# Side-chain swaps in a minibinder against a ZPR1 zinc finger protein

The target was a ZPR1 zinc finger domain-containing protein from Thermoprotei, possibly a single domain of it.

Target sequence: MVLGITRLKYLGEDLIRCLDCGELSFKIVFYIYEAPLVGEVLIEHGYCTLCEFRRSDVSVINYGKPKTIKIKVKSVDDLKIIVIKSSSSSIEIPELGIEINPGIAAPGYITTVEGILERVLDVIPSDCELRKECLDEVNLIKKAMNGLVEFTLIIKDPLGRSAVIYEEGRNNVVIEEYVESQ

Starting binder: MSRRRSPEEIEEEIEELIEEIEEMLEEIERLADRVKKEYKGGSPRDLREALMELAEANMRVIEKMIRLLEVLEQ

This is the structural model for those sequences.
Amino acid sequence: MVLGITRLKYLGEDLIRCLDCGELSFKIVFYIYEAPLVGEVLIEHGYCTLCEFRRSDVSVINYGKPKTIKIKVKSVDDLKIIVIKSSSSSIEIPELGIEINPGIAAPGYITTVEGILERVLDVIPSDCELRKECLDEVNLIKKAMNGLVEFTLIIKDPLGRSAVIYEEGRNNVVIEEYVESQ
Amino acid sequence: MSRRRSPEEIEEEIEELIEEIEEMLEEIERLADRVKKEYKGGSPRDLREALMELAEANMRVIEKMIRLLEVLEQ
Repeated sequence: MVLGITRLKYLGEDLIRCLDCGELSFKIVFYIYEAPLVGEVLIEHGYCTLCEFRRSDVSVINYGKPKTIKIKVKSVDDLKIIVIKSSSSSIEIPELGIEINPGIAAPGYITTVEGILERVLDVIPSDCELRKECLDEVNLIKKAMNGLVEFTLIIKDPLGRSAVIYEEGRNNVVIEEYVESQ
Repeated sequence: MSRRRSPEEIEEEIEELIEEIEEMLEEIERLADRVKKEYKGGSPRDLREALMELAEANMRVIEKMIRLLEVLEQ
């Protein structure tokens, strides 16, 4: 069947055992949505032909080898570098004492270097202004968002699903693929 | 509401969903072009806001696509 939707492609289907009723009756249909700038998104739509169990899942398709992305941020233009952060990646900014770990509260997103700092500010405790060290950190981050503090943004992605978008000719972005030693 | 829908009503909903999805995809293309323009000439904040709009639009169209798939299984 063709849906007549240009960016939506049928990939295939399968029949597996239903998690709810246990019968071989759960049909899963796979589609790819080609999202502008983001890339290919896998849509899995599943339903049981015998009971009311349904499930849909969405994920970004990545071929990925583990990689590390390092961005040396020295100017306001560097703050505009676009970052596609996967849910499996971690972010470190040593100069600002920032760590963003993968998992429970760190879904994937697309933003900019500046936008990552804004997300950190969004989660600052409400009583931060009553504590000198917390307030100093907030002020340091705000200076960094305005290009007044140099820092290094490090993205480590064991599944290789993260990316950065920038103009060619920059010498401040390093991307290294690595093979896990184990 | 437990009213059963006729095959004609279901087919009409499918056509409406397809039309809505195509309109949303056209908006997404325009938003992607706007991101490119803000990257060149906008502030870091302008670019971040344009990216947020694009991301939100993609989430909405994916949700609509899933709803279409739900209707198709009927």

The site on the target ran from a strand surface (Y31, Y33, I43, H45), past a loop (P36, L37), to a largely helical patch around K80 and E114. The 74-residue binder lay across it as two helices joined by a loop.

All structures and binding outcomes here were computed, not measured. A script chose the swaps, and each candidate was compared with its parent, the best design up to that point.

## L to F at position 69

The F69 form of the binder was predicted to grip the target far less tightly. In the parent, L69 on the second helix rested against target Y31 and H45. The candidate could not be placed reliably, leaving no new contacts to examine. A rigid aromatic ring may have been too bulky for that strand surface.

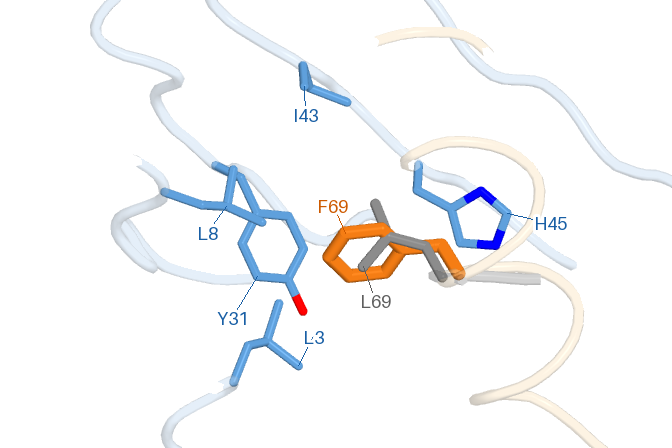
L to F at position 69, overlaid on the parent's pose, with the old side chain gray, the new one orange and target residues including Y31 and H45 blue. Throughout, dashed lines are the polar contacts of just the one model drawn; the description keeps to bonds found in a majority of the models.

## P to Q at position 44 and E to Q at position 73

Per the model, Q44 with Q73 probably impaired recognition of the target severely. At opposite ends of the second helix, P44 had nestled among target V76, L79, K80 and E114, while E73 had hydrogen-bonded to target H45 and paired with target R54. No dependable binding arrangement emerged. Losing either the compact nonpolar contact or the charge pair could have been responsible.

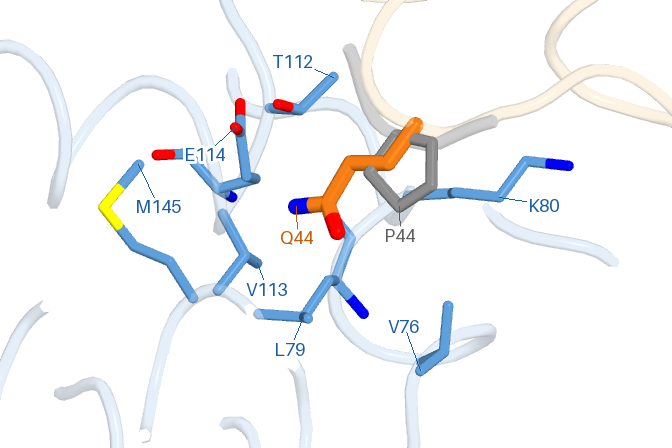
P to Q at position 44, overlaid on the parent's pose beside target V76, L79, K80 and E114.

## K to A at position 40 and E to N at position 73

Scored A40 with N73. Predicted verdict: large loss. Position 40, on the first helix, only grazed target K80 before and after. The shorter, uncharged N73 kept none of the glutamate's contacts with target H45, Y47 and R54, making it the likelier cause, although the swaps were not separated.

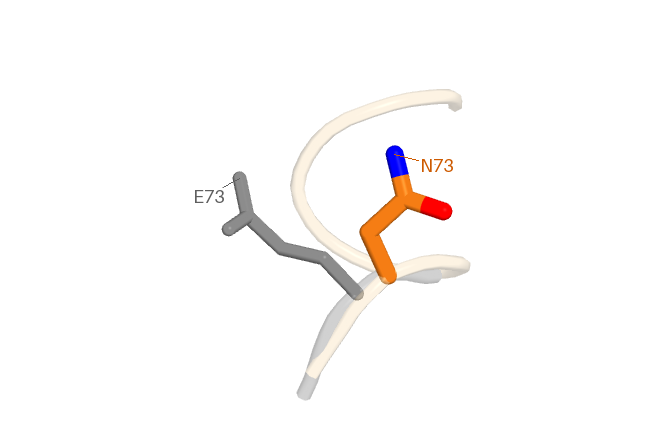
E to N at position 73, with the parent overlaid on the new pose and no target residue near enough to draw.

## L to Y at position 54

The Y54 form was predicted to grip the target more tightly. L54, on the second helix, had touched only target L37. Tyrosine kept that contact, reached target P36 and hydrogen-bonded to its backbone, while binder E29 also settled against that proline. A ring tipped with a hydroxyl plausibly suited a loop offering both nonpolar side chains and an accessible carbonyl. This candidate became the parent.

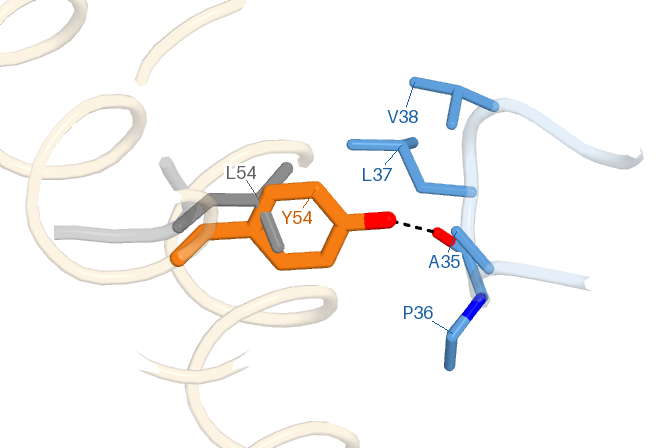
L to Y at position 54, beside target A35, P36, L37 and V38.

## R to M at position 45 and I to M at position 62

Per the model, M45 with M62 probably impaired recognition. On the second helix, position 45 brushed target E114 with either side chain. I62 had lain against target Y33 and I43, whereas M62 kept only I43. Flexible methionine may have filled that space less well than branched isoleucine, though the other swap could have contributed.

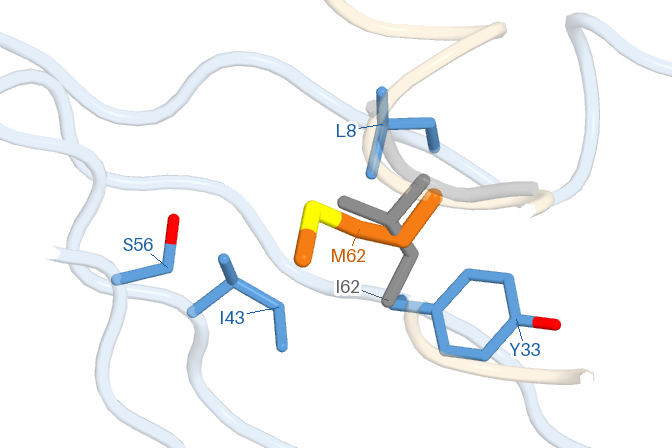
I to M at position 62, with target L8, Y33, I43 and S56.

## L to I at position 25 and I to K at position 62

Scored I25 with K62. Predicted verdict: large loss. Position 25, on the first helix, stayed against target R7. K62 kept target I43 but exchanged Y33 for H45. Placing a charge on this largely nonpolar surface was the more plausible cost, since lysine gives up its surrounding water reluctantly.

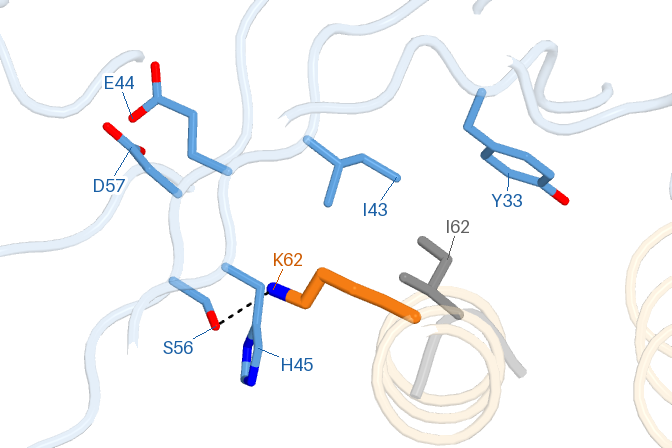
I to K at position 62, near target Y33, I43, H45 and S56.

## E to R at position 29

The R29 form was expected to hold the target much more loosely. From the first helix, E29 had made a salt bridge with target R7 and leaned on target P36. Arginine made no lasting contact, and several contacts elsewhere rearranged. Repulsion from the target's own arginine was a reasonable explanation.

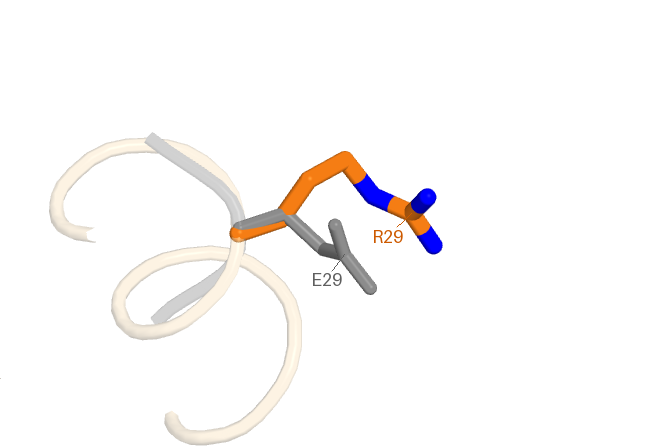
E to R at position 29, with the parent overlaid on the new pose and no target residue within drawing range.

## Y to F at position 39 and Y to L at position 54

Per the model, F39 with L54 probably impaired recognition greatly. Late in the first helix, F39 preserved the backbone hydrogen bond to target K80 and the contact with target E167, and added target I82. Returning to L54 removed both the packing and the hydrogen bond at target P36. That fitted the earlier gain from Y54, but a cost from F39 could not be excluded.

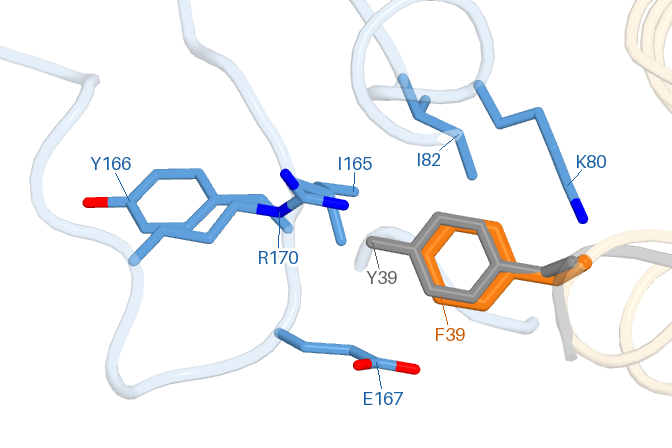
Y to F at position 39, among target K80, I82, E167 and R170.

## P to G at position 44

Scored G44. Computed verdict: large loss. The proline ring had fitted against target V76, L79, K80 and E114, while glycine merely skimmed the last two. Removing the side chain likely left that nook empty, and may also have loosened the start of the second helix.

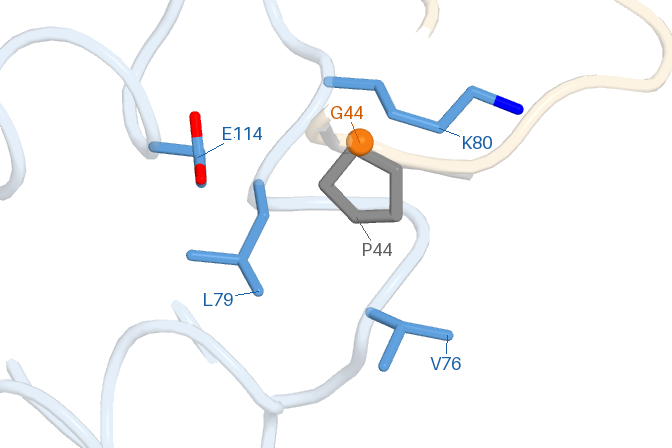
P to G at position 44, facing target V76, L79, K80 and E114.

## E to G at position 38

The G38 form was predicted to grip far less tightly. The backbone of E38, late in the first helix, had hydrogen-bonded to target K80, whereas G38 had no persistent contact. Glycine retains the same backbone groups, so the contacts alone did not explain the result. Its flexibility may have frayed the helix.

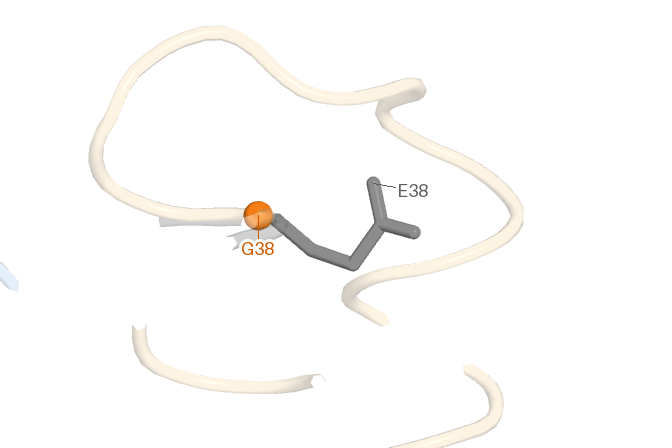
E to G at position 38, with the parent overlaid on the new pose and no target residue close enough to show.

## R to K at position 45 and E to T at position 63

Per the model, K45 with T63 probably left recognition intact. Lysine kept the positive charge and the glancing approach to target E114. Position 63, also on the second helix, engaged the target in neither form. Both seemed peripheral, and the parent was retained.

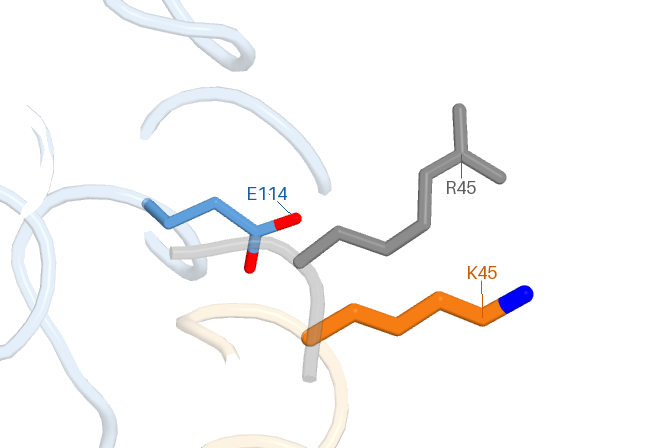
R to K at position 45, beside target E114.

## M to L at position 65

Scored L65. Predicted verdict: neutral. M65, on the second helix, had touched target R7, L8 and Y33. Leucine kept the last two and replaced the first with target G4 and I5. Either medium-sized nonpolar side chain apparently covered this patch adequately, and M65 stayed.

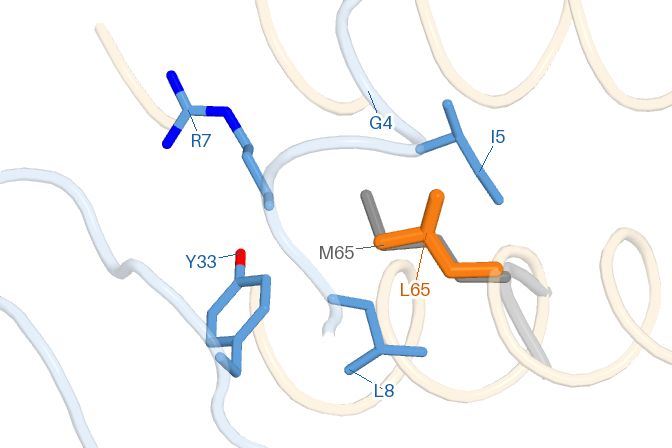
M to L at position 65, with target G4, I5, R7, L8 and Y33.

## K to R at position 40

The R40 form was predicted to grip about as tightly as the parent. Both positively charged side chains sat at the fringe of the interface, scarcely reaching target K80. Binder Y54 picked up a contact with target V38 without evident benefit, and the swap was not kept.

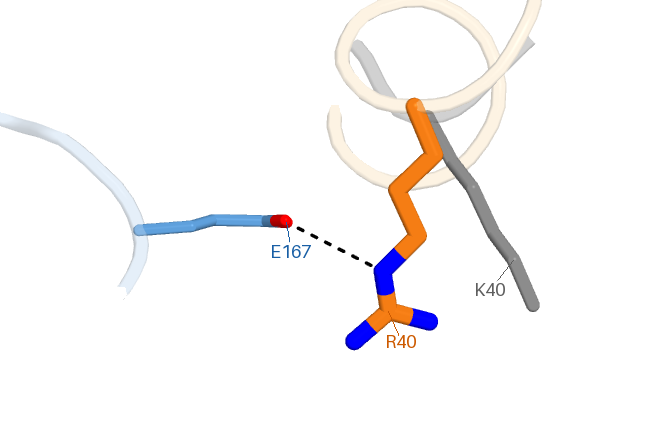
K to R at position 40, near target E167.

## G to E at position 42 and N to A at position 58

Per the model, E42 with A58 probably weakened recognition. In the connecting loop, G42 had hydrogen-bonded through its backbone to target K80, while E42 only brushed target V76. On the second helix, A58 still touched target Y33 but lost asparagine's hydrogen bond to it. The binder shifted, bringing a later stretch of its first helix against target P36. Either lost bond might have helped set the alignment.

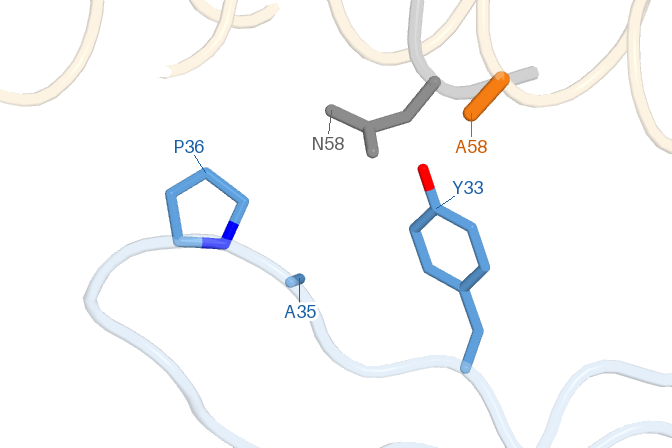
N to A at position 58, beside target Y33, A35 and P36.

## R to K at position 48

Scored K48. Predicted verdict: loss. R48, early in the second helix, had stretched along target E114, G115 and E118, forming a salt bridge with E114. Lysine made only a salt bridge with target E118. Charge alone seemed insufficient, perhaps because arginine's broad, flat end also supplied packing.

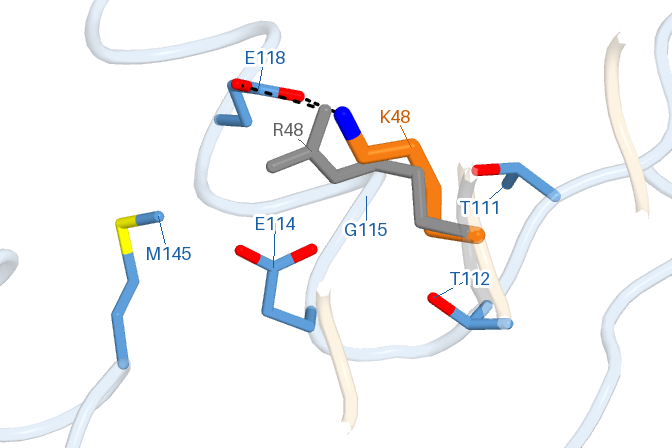
R to K at position 48, facing target E114, G115 and E118.

## L to I at position 25

The I25 form was expected to grip roughly as tightly as the parent. Leucine had rested on target R7, while isoleucine only grazed target I5 and R7, so close packing here appeared dispensable. This pointed to K62 as the main cause of the earlier paired loss. The parent kept L25.

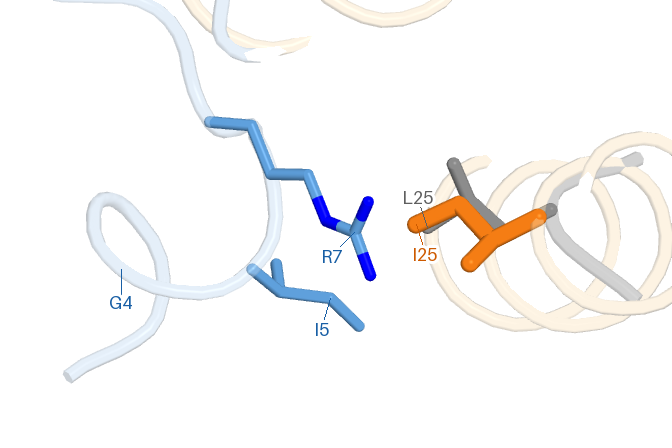
L to I at position 25, near target G4, I5 and R7.

## E to L at position 29 and P to V at position 44

Per the model, L29 with V44 probably preserved recognition. L29 gave up the salt bridge to target R7 but stayed against target P36. V44 kept target L79, K80 and E114, losing only V76. Unless the swaps offset each other, neither the bridge nor proline was essential, and the trouble with R29 went beyond a missing charge pair. Neither swap was carried forward.

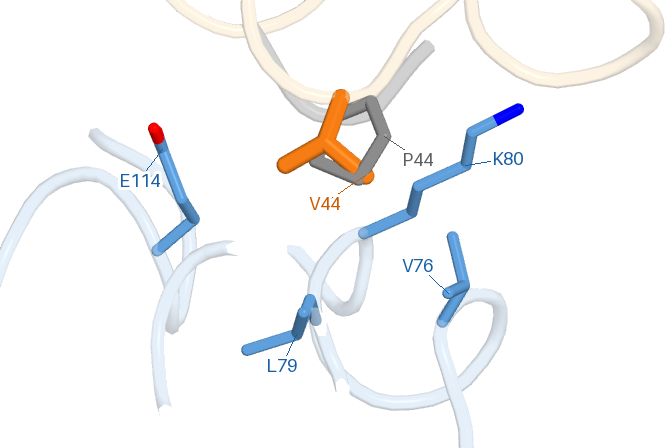
P to V at position 44, among target V76, L79, K80 and E114.

## L to H at position 47 and L to I at position 69

Scored H47 with I69. Predicted verdict: gain. L47, early in the second helix, had touched target K80 and T112. Histidine lay against target K80 and I82 and hydrogen-bonded to the K80 backbone, which a leucine side chain cannot do. L69 had contacted target I5 in this parent, whereas I69 sat on target Y31 and H45.

Elsewhere, binder Y39 gained a hydrogen bond to target R170, and binder E38 lost its bond to target K80, suggesting that bond was not indispensable. The histidine's polar anchor, the isoleucine's compact fit or both could have produced the gain. Both swaps were kept.

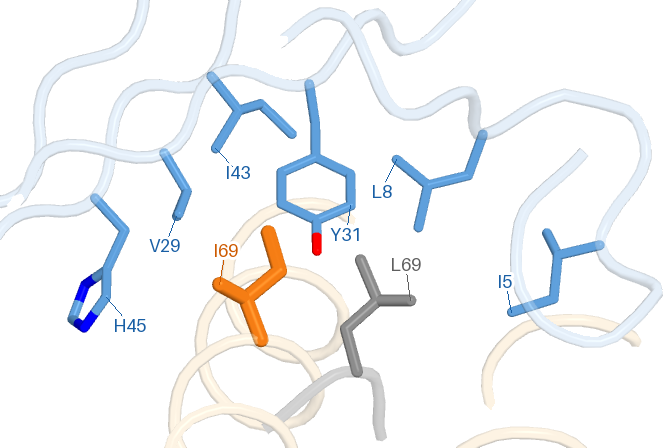
L to I at position 69, with target I5, Y31, I43 and H45.

## The resulting design

The best design carried L to H at position 47, L to Y at position 54 and L to I at position 69. It was predicted to bind far better than the start, with a confidently modelled interface.

Final binder: MSRRRSPEEIEEEIEELIEEIEEMLEEIERLADRVKKEYKGGSPRDHREALMEYAEANMRVIEKMIRLIEVLEQ

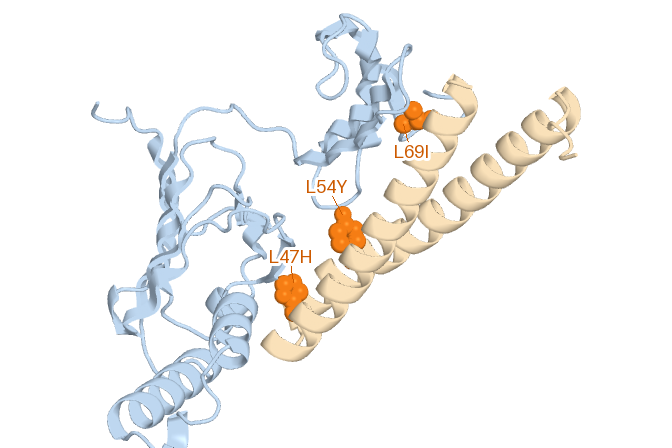
The whole final complex, with the target pale blue, the binder pale orange and the side chains changed from the start as orange spheres.

## What this target wanted from a binder

The predictions favored side chains that combined packing with a hydrogen bond to the target backbone. Binder Y54 at target P36 was the clearest case, and binder H47 at target K80 fitted the same pattern, though it was tested only alongside I69. At the helical patch, they also favored a compact nonpolar residue at binder position 44, proline or apparently valine, and arginine over lysine at 48.

Along the target's strands, the preferred binder residues were nonpolar and moderate in size: isoleucine at 62, methionine or leucine at 65, and isoleucine or leucine at 69. Binder Y39, G42, N58 and E73 supplied polar contacts that looked worth keeping, although that evidence came from paired swaps. Binder positions 25, 40, 45 and 63 each tolerated a substitution.

The predictions argued against glycine at binder positions 38 and 44, an aromatic ring at 69, a positive charge at 29 opposite target R7, and probably a charge at 62 against the nonpolar strand surface.